Designing a minibinder against a bacterial peroxiredoxin

The target is a bacterial peroxiredoxin with this sequence: MAKKLIIIMVNTDPRNGEELGAPFFQATVAAAMDYEVDVVCTATSGQLMKKGFAEKLVVKPGSPKTVYDFIKDAHEAGAKFYCCSPNLDLFDMTADDLIPECEGIVGGAKVMEDIMEDDDVRVLTY

The starting design is a 66-residue minibinder: GYDDDDVEAEEVTYYDEDGNEIVAFEGYFNADTNNITMSLSFEDSDEAMRLAMEATARFLRRVFSR

Predicted complex (target, then binder):
């Protein structure tokens, strides 16, 4: 079974750009090392999967790269992005609002099943 | 104190142009609880970002070897 990193995004503060860039940078590195990488955006971080949101954010003032650029880099490296199903209602989103890099919508049961596989899965939370 | 054999930890620093010590990478993994934390600083230095990338890769290899 391939080694897998699951990054769970549960705490998003747009005022702290360093916290928004690090998970996607690390997803890029892990994917480039041929690990399976799933990034699950939950709670307030579900907004990162909404069109127009992450492209307005930078990891530090003056940076030429947006948070969306980091998401695109991670996706290009092979990371799979998911939006948690409760986020659609919480942020008044439809499936048409999701960025193209978003693989789809997942429920909590699927995420817990992946975590509990205990088969070289590692979980990182932000 | 006695170190916990289930723990992997790494901290990588560098010095900025003003001589301040900056933490480029900080990582912690507890294999018993399967808990990982990682953080890094985004700086206007290609060397700092290279250090962060190398530390991330090295740390992940250790995490997945447990």
């Amino acid at each position: 079974m391939a080694k897998k990193l699951i990054i769970i995004m549960v705490n998003t503060d747009p005022r702290n750009g360093e916290e928004l860039g690090a998970p996607f940078f690390q997803a890029t590195v892990a994917a480039a090392m041929d690990y399976e990488v799933d990034v699950v955006c939950t709670a307030t971080s579900g907004q990162l999967m909404k069109k127009g949101f992450a492209e307005k954010l930078v990891v530090k003032p003056g940076s030429p790269k947006t948070v969306y650029d980091f998401i695109k880099d991670a996706h290009e490296a092979g990371a799979k992005f998911y939006c948690c199903s409760p986020n659609l209602d919480l942020f008044d989103m439809t499936a048409d609002d999701l960025i193209p890099e978003c693989e789809g919508i997942v429920g909590g049961a699927k995420v817990m099943e992946d975590i509990m596989e205990d088969d070289d899965v590692r979980v990182l939370t932000y | 104190g006695y170190d916990d054999d289930d723990v992997e930890a790494e901290e990588v620093t560098y010095y900025d142009e003003d001589g301040n010590e900056i933490v480029a990478f900080e990582g912690y993994f507890n294999a018993d609880t399967n808990n990982i934390t990682m953080s890094l600083s985004f700086e206007d230095s290609d060397e700092a970002m290279r250090l962060a990338m190398e530390a991330t890769a090295r740390f992940l290899r250790r995490v997945f070897s447990r």

The binder meets the target mainly through its third strand and its helix. On the strand, I36 and M38 lie against target L124, while L40 and F42 reach target A22 and F25. The binder's helix runs along target F25, Q26, V29, A30 and M33, and ends with F64 among target K3, K4, L5, Y35 and R122.

Every structure and every change in binding described here is a computed prediction, not a measurement. Each variant is built on the incumbent, the best design so far, and compared with it. Swaps always refer to binder residues.

1. I36A+M38F+L40A+E43V alters the third strand and the loop beyond it. I36 and M38 touch target L124, L40 touches target A22, F25 and Q26, and E43 forms a salt bridge with target K60. Is this variant predicted to be a poorer binder? Result: Yes, much poorer, with no reliable placement on the target. Shrinking nonpolar side chains, enlarging another and removing a charge pair may together spoil the fit.

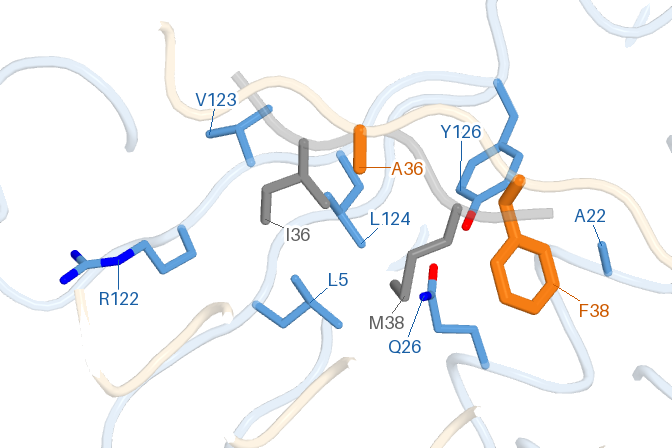
M38F and I36A near target Q26, L124 and Y126, with old side chains gray, new ones orange and target residues blue. Here and below, any dashes link polar atoms that lie close in one sampled model; the discussion ignores those that don't recur across predictions.

2. In G27I+F29Y+N35F+I36A, G27 and N35 start without lasting contacts, F29 leans on target R122, and I36 on target R122 and L124. Is this a predicted improvement? Result: Yes, and it becomes the incumbent. The backbones of A36 and N34 now hydrogen-bond to the backbone of target T125. F35 rests on target T125, Y29 on target L124, and A36 on target Y126. A small residue at 36 may let the strands close up and pair, though no swap is tested alone.

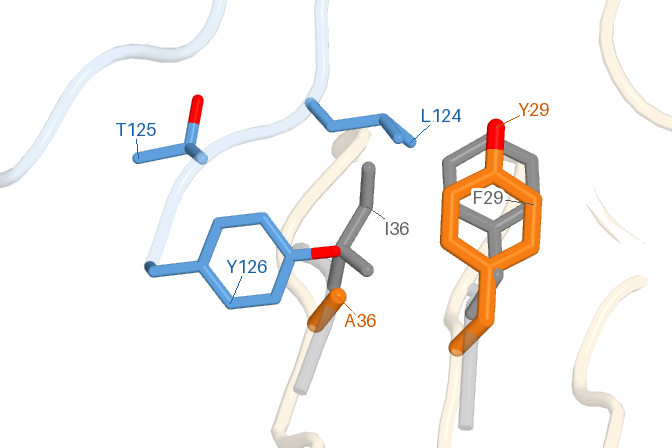
I36A and F29Y beside target L124, T125 and Y126, with the old binder overlaid on the new pose.

3. N34 pairs with target T125, F42 touches target E18, G21, V59 and F70, E43 bridges to target K60, and T56 meets target Q26 and V29. What would you expect from N34H+F42V+E43Y+T56H? Result: Expect far weaker binding; the model finds no convincing complex. Histidine may be too bulky between the helices, and valine covers less surface than phenylalanine.

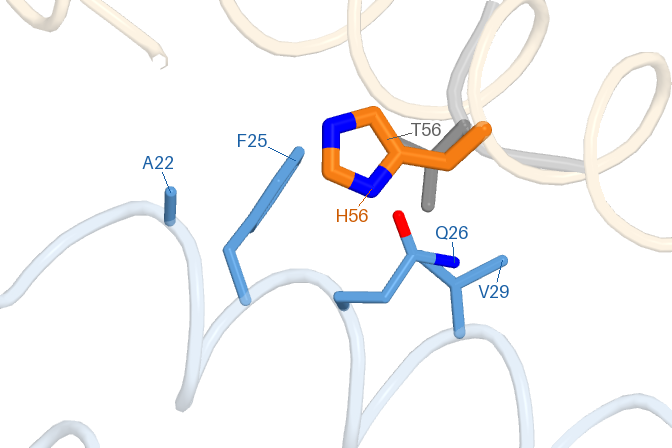
T56H facing target A22, F25, Q26 and V29.

4. V7 has no regular partner, S41 grazes target K60, and T56 sits on target Q26 and V29. What happens to binding with V7Y+S41Y+T56V? Result: Predicted binding increases, making this the incumbent. Y41 lies against target K60, V56 adds target F25, and Y7 stays clear. Valine replaces threonine's hydroxyl with a methyl, which plausibly suits this greasy patch, while a tyrosine ring can cover lysine's hydrocarbon stem.

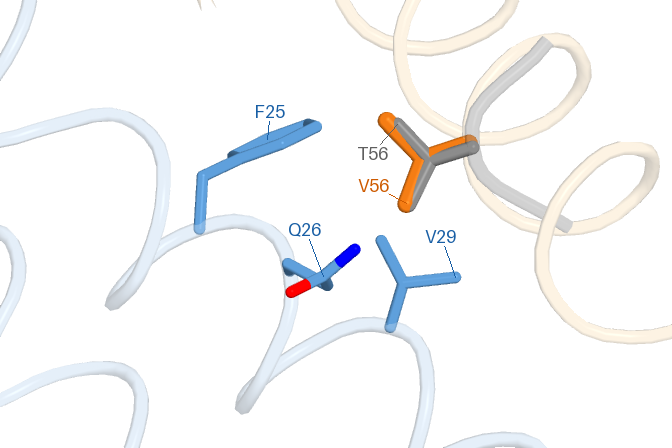
T56V against target F25, Q26 and V29.

5. F59Q+L60N+F64D changes the end of the helix. F59 skims target Q26 and L124, L60 covers target Q26, V29, A30 and M33, and F64 nestles by target L5, Y35 and R122. How should it rank against the incumbent? Result: Far below in the prediction, with no dependable docking. Polar side chains are costly to bury and probably cannot replace this hydrophobic packing.

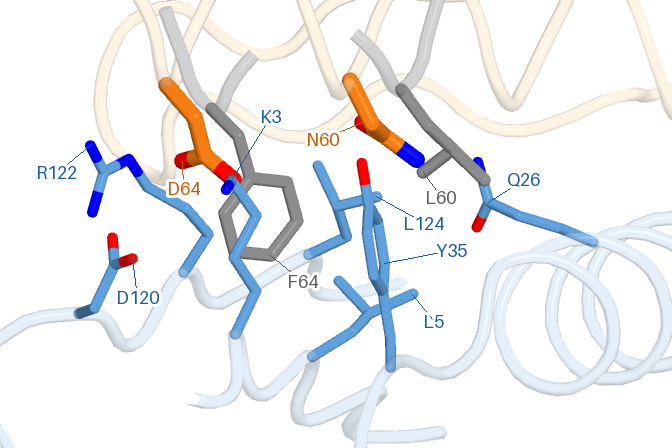
F64D and L60N near target L5, Q26, Y35 and R122, overlaid on the earlier pose.

6. M53 and V56 both touch target F25 and V29, while R61 brushes target M33 and Y35. In the model, does M53H+V56T+R61E tighten or loosen the complex? Result: It loosens it greatly. E61 touches target M33, but H53 and T56 both lose target F25. That ring seems to prefer nonpolar neighbors, consistent with variant 4.

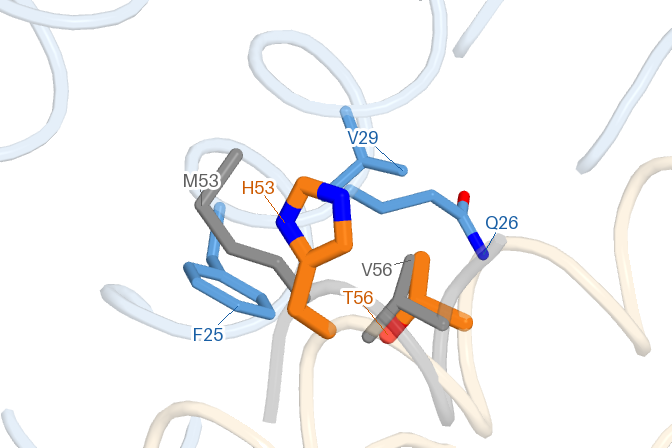
V56T and M53H beside target F25, Q26 and V29.

7. Y29F+A36I+Y41S+V56T restores starting residues. Y29 hydrogen-bonds to the backbone of target V123, A36 pairs with target T125, Y41 touches target K60, and V56 meets the target helix. Is this a poorer binder in the prediction? Result: Yes, by a wide margin, and its position is uncertain. Phenylalanine lacks the hydroxyl for that hydrogen bond, and isoleucine may obstruct the strand pairing.

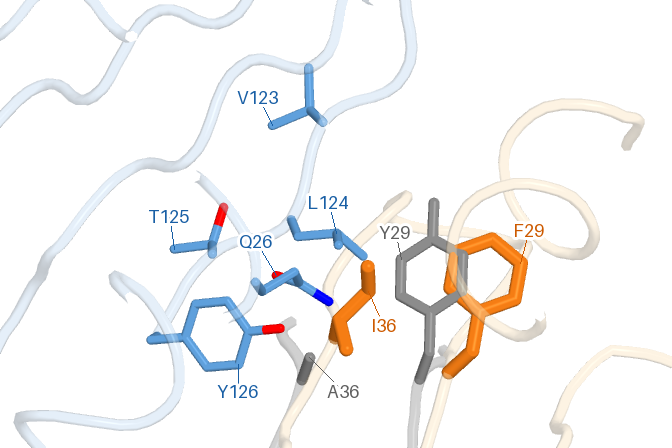
A36I and Y29F near target V123 through Y126, overlaid on the earlier pose.

8. A36 sits by target T125 and Y126, and M38 reaches target A22, P23, Q26 and Y126. Is A36R+M38V predicted to improve on the incumbent? Result: No, it is a large step backward, without a credible bound arrangement. Arginine may crowd the paired strands, and short, branched valine probably lacks methionine's reach.

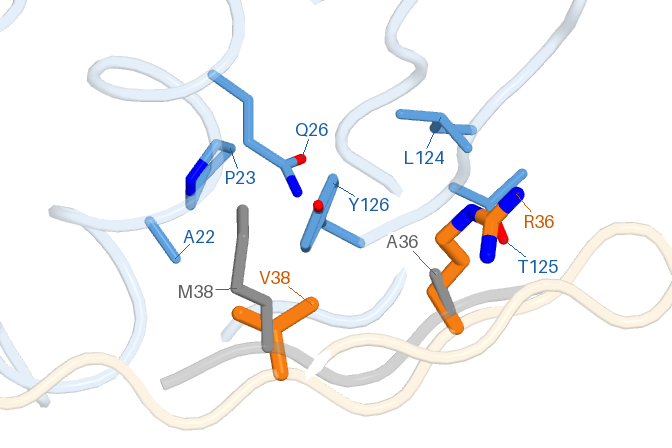
M38V and A36R near target A22, P23, Q26, T125 and Y126.

9. F35 rests on target T125, and L60 on target Q26, V29, A30 and M33. What would you expect from F35N+L60M? Result: Expect weaker binding. N35 hydrogen-bonds to target N11 and T125, and M60 reaches target L5 and L124 but leaves target V29 and A30. F64 also loses its backbone bond to target R122. The new hydrogen bonds may not repay the lost packing, since those groups could already bond to water.

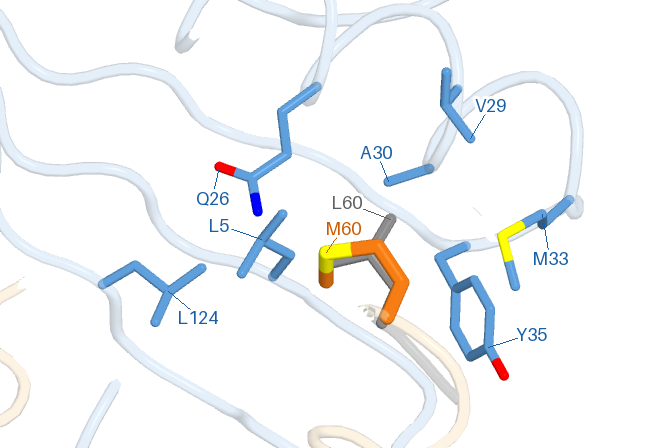
L60M among target L5, Q26, V29, A30, M33 and L124.

10. F35 touches target T125, M38 spans target A22 to Y126's side of the site, L60 covers the target helix, and R66 lies near the like charge of target R122. What does F35Y+M38K+L60F+R66K do to binding? Result: Predicted binding decreases sharply. F60 reaches target L5 and L124, but K38 holds nothing, Y35 only grazes the target, and the backbone pairing with target T125 disappears. A charge at 38, or extra bulk at 60, may push the strands apart.

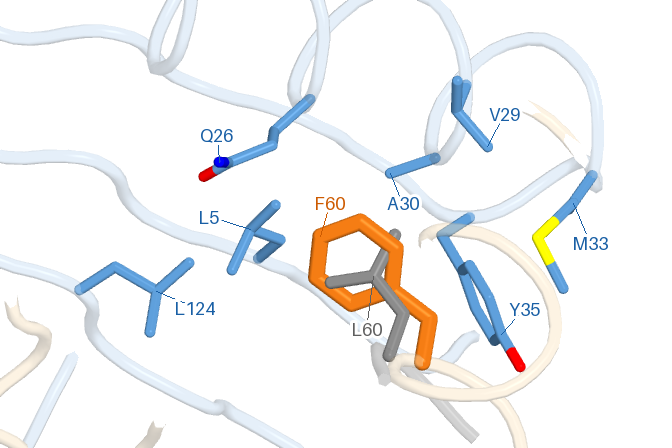
L60F among target L5, Q26, A30, M33 and L124.

11. M53 lies on target F25 and V29, and F64 among target K3, K4, L5, Y35 and R122. Where should M53W+F64W rank? Result: Far below the incumbent in predicted binding. W53 adds target T28 and A32, and W64 keeps its neighbors while hydrogen-bonding to the backbone of target D120. Elsewhere, N34, M38 and F42 lose target V123, P23 and F25, respectively. The larger rings may shift the binder, so local gains need not help overall.

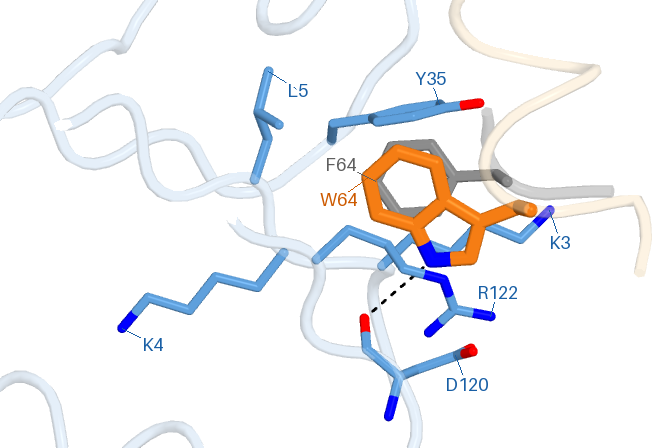
F64W among target K3, K4, L5, Y35, D120 and R122.

12. D5 and D44 are loop residues with no persistent target contact. Does D5E+D44E tighten or loosen the modelled complex? Result: It tightens it, and this variant becomes the incumbent. E44 hydrogen-bonds to target S63, while E5 still has no partner. Glutamate's extra methylene probably supplies the reach that aspartate lacks.

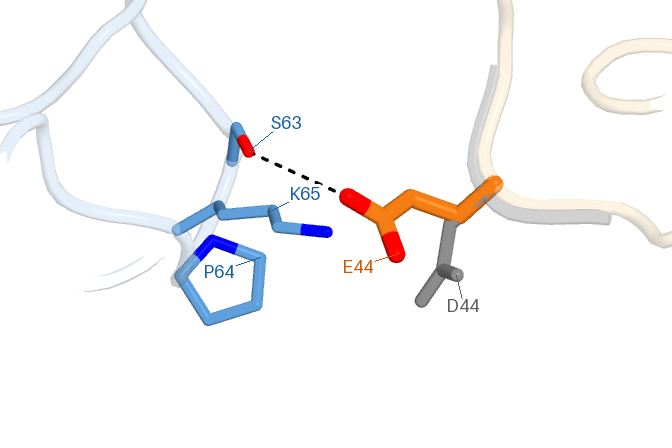
D44E beside target S63, P64 and K65.

13. V12 makes no stable contact, F35 and A36 meet target T125, and M53 touches target F25 and V29. Is V12A+F35N+A36I+M53A predicted to be a poorer binder? Result: Yes, far poorer. N35 finds no partner, I36 gives up the backbone pairing, A53 loses target V29, and Y29 lets go of target V123 and L124. Undoing these changes from variant 2 appears to undo the strand arrangement too.

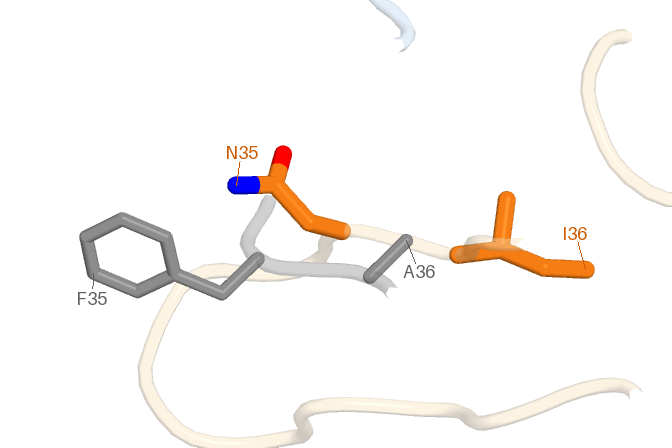
A36I and F35N, with the old binder overlaid on the new pose and no target residue near enough to draw.

14. Y29 bonds to target V123, M38 touches target A22, P23, Q26 and Y126, and V63 and F64 both contact target R122. Is Y29F+M38F+V63W+F64Y a predicted improvement? Result: No, a major step backward, with no trustworthy placement. The added bulk may overfill the interface just as the hydroxyl at 29 is removed.

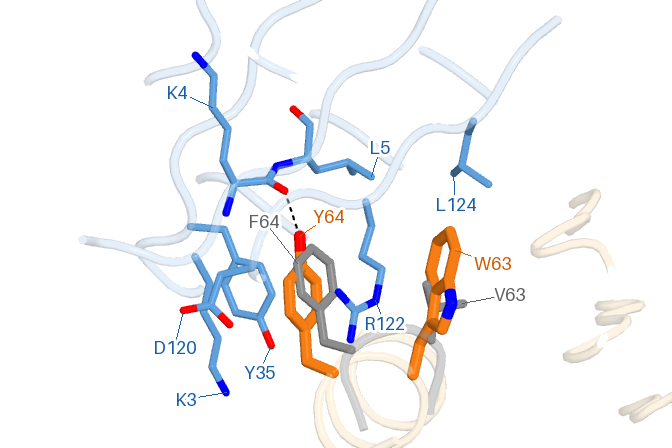
F64Y and V63W near target L5, Y35, R122 and L124.

15. A9 and V12, on the first strand, have no lasting target contact, while M53 covers target F25 and V29. What would you expect from A9E+V12A+M53A? Result: Expect much weaker binding. A53 keeps only target F25, and Y29 and N34 slip from target V123 toward R122. Methionine's length may help seat the helix, though the other swaps could disturb the binder's own fold.

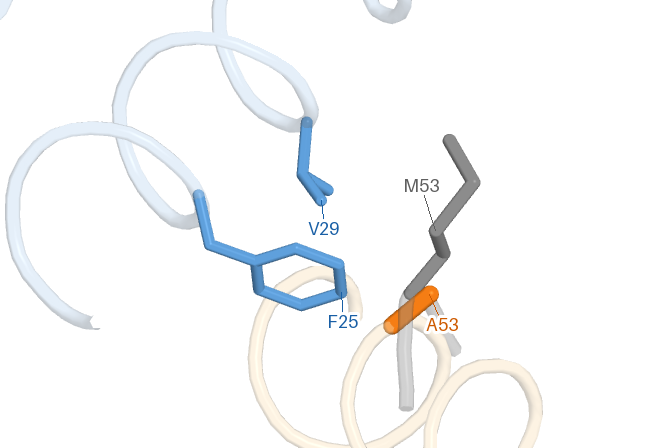
M53A beside target F25 and V29.

16. I27 lightly touches target Q26 and Y126, and E44 hydrogen-bonds to target S63. What happens to binding with I27L+E44A? Result: Predicted binding falls steeply, and the model cannot place the binder with assurance. Alanine cannot make that side-chain bond, and leucine favors strands less than isoleucine, but the contacts hardly explain so large a loss.

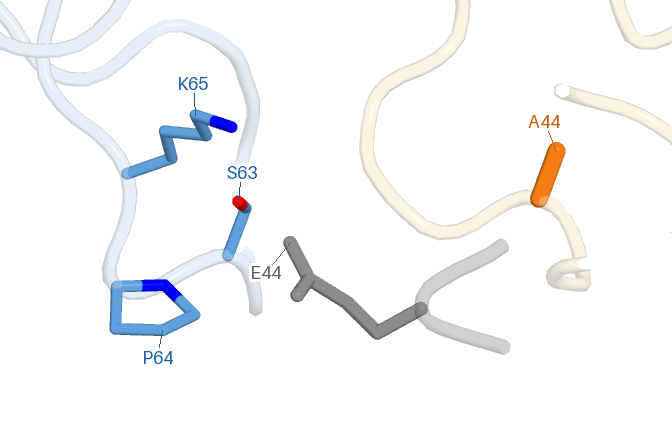
E44A near target S63, P64 and K65, overlaid on the earlier pose.

17. A36 pairs with target T125, T37 skims target Y126, Y41 rests on target K60, and E44 bonds to target S63. How should A36E+T37V+Y41F+E44D rank? Result: Far below the incumbent, with no settled complex predicted. Glutamate at 36 probably brings both bulk and charge into a tight space, and aspartate at 44 may fall short.

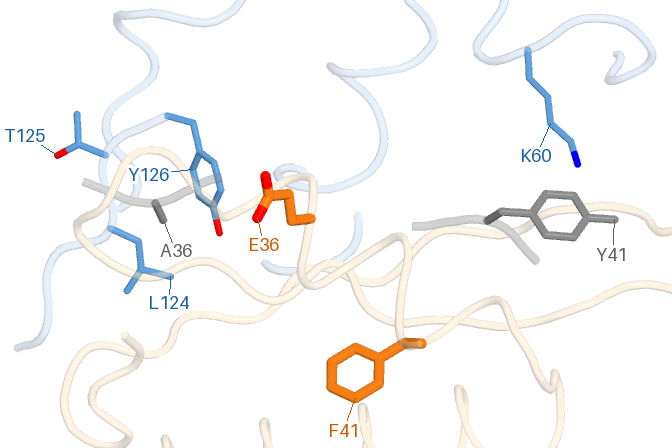
A36E and Y41F near target K60, L124, T125 and Y126, overlaid on the earlier pose.

18. L40 touches target F25, E44 bonds to target S63, and L60 lies on target Q26, A30 and M33. In the model, does L40M+E44Q+L60K tighten or loosen the complex? Result: It loosens it greatly, leaving the binder's position unresolved. Lysine's charge on a largely nonpolar patch is a likely cause, although the other swaps may contribute.

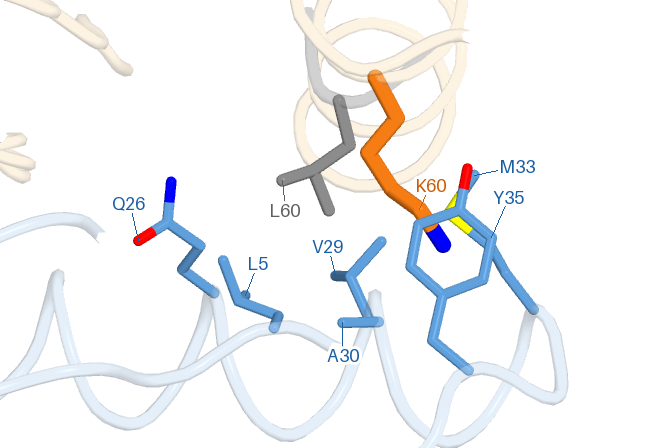
L60K near target L5, Q26, V29, A30 and M33, overlaid on the earlier pose.

The best design is variant 12, which carries D5E+V7Y+G27I+F29Y+N35F+I36A+S41Y+D44E+T56V and is predicted to bind far better than the start: GYDDEDYEAEEVTYYDEDGNEIVAFEIYYNADTNFATMSLYFEESDEAMRLAMEAVARFLRRVFSR

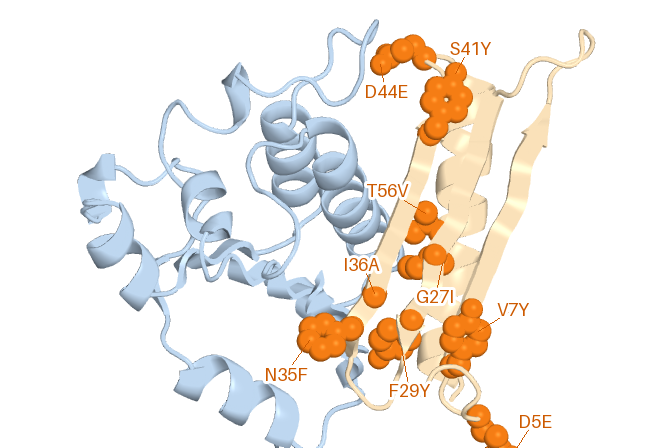
The final complex, with the target pale blue, the binder pale orange and side chains that differ from the start as orange spheres.

Because swaps came in groups, the preferences at single positions are inferences. Along the target's last strand, the predictions favor backbone pairing of binder positions 34 and 36 with target T125. That goes with a small alanine at 36, phenylalanine at 35, flexible methionine at 38, and tyrosine at 29 to bond with target V123.

Over the target helix from F25 to M33, they favor medium-sized nonpolar side chains: binder L40, M53, V56 and L60, with F42 also on target F25. Binder F64 fills the site by target L5, Y35 and R122. At the rim, they favor tyrosine at 41 against target K60 and glutamate at 44 reaching target S63.

The predictions argue against larger residues at binder position 36, polar or charged ones at 38, 53, 56, 60 and 64, and trimming M53 to alanine. They also discourage bigger rings along the binder's helix, where added contacts come with losses elsewhere.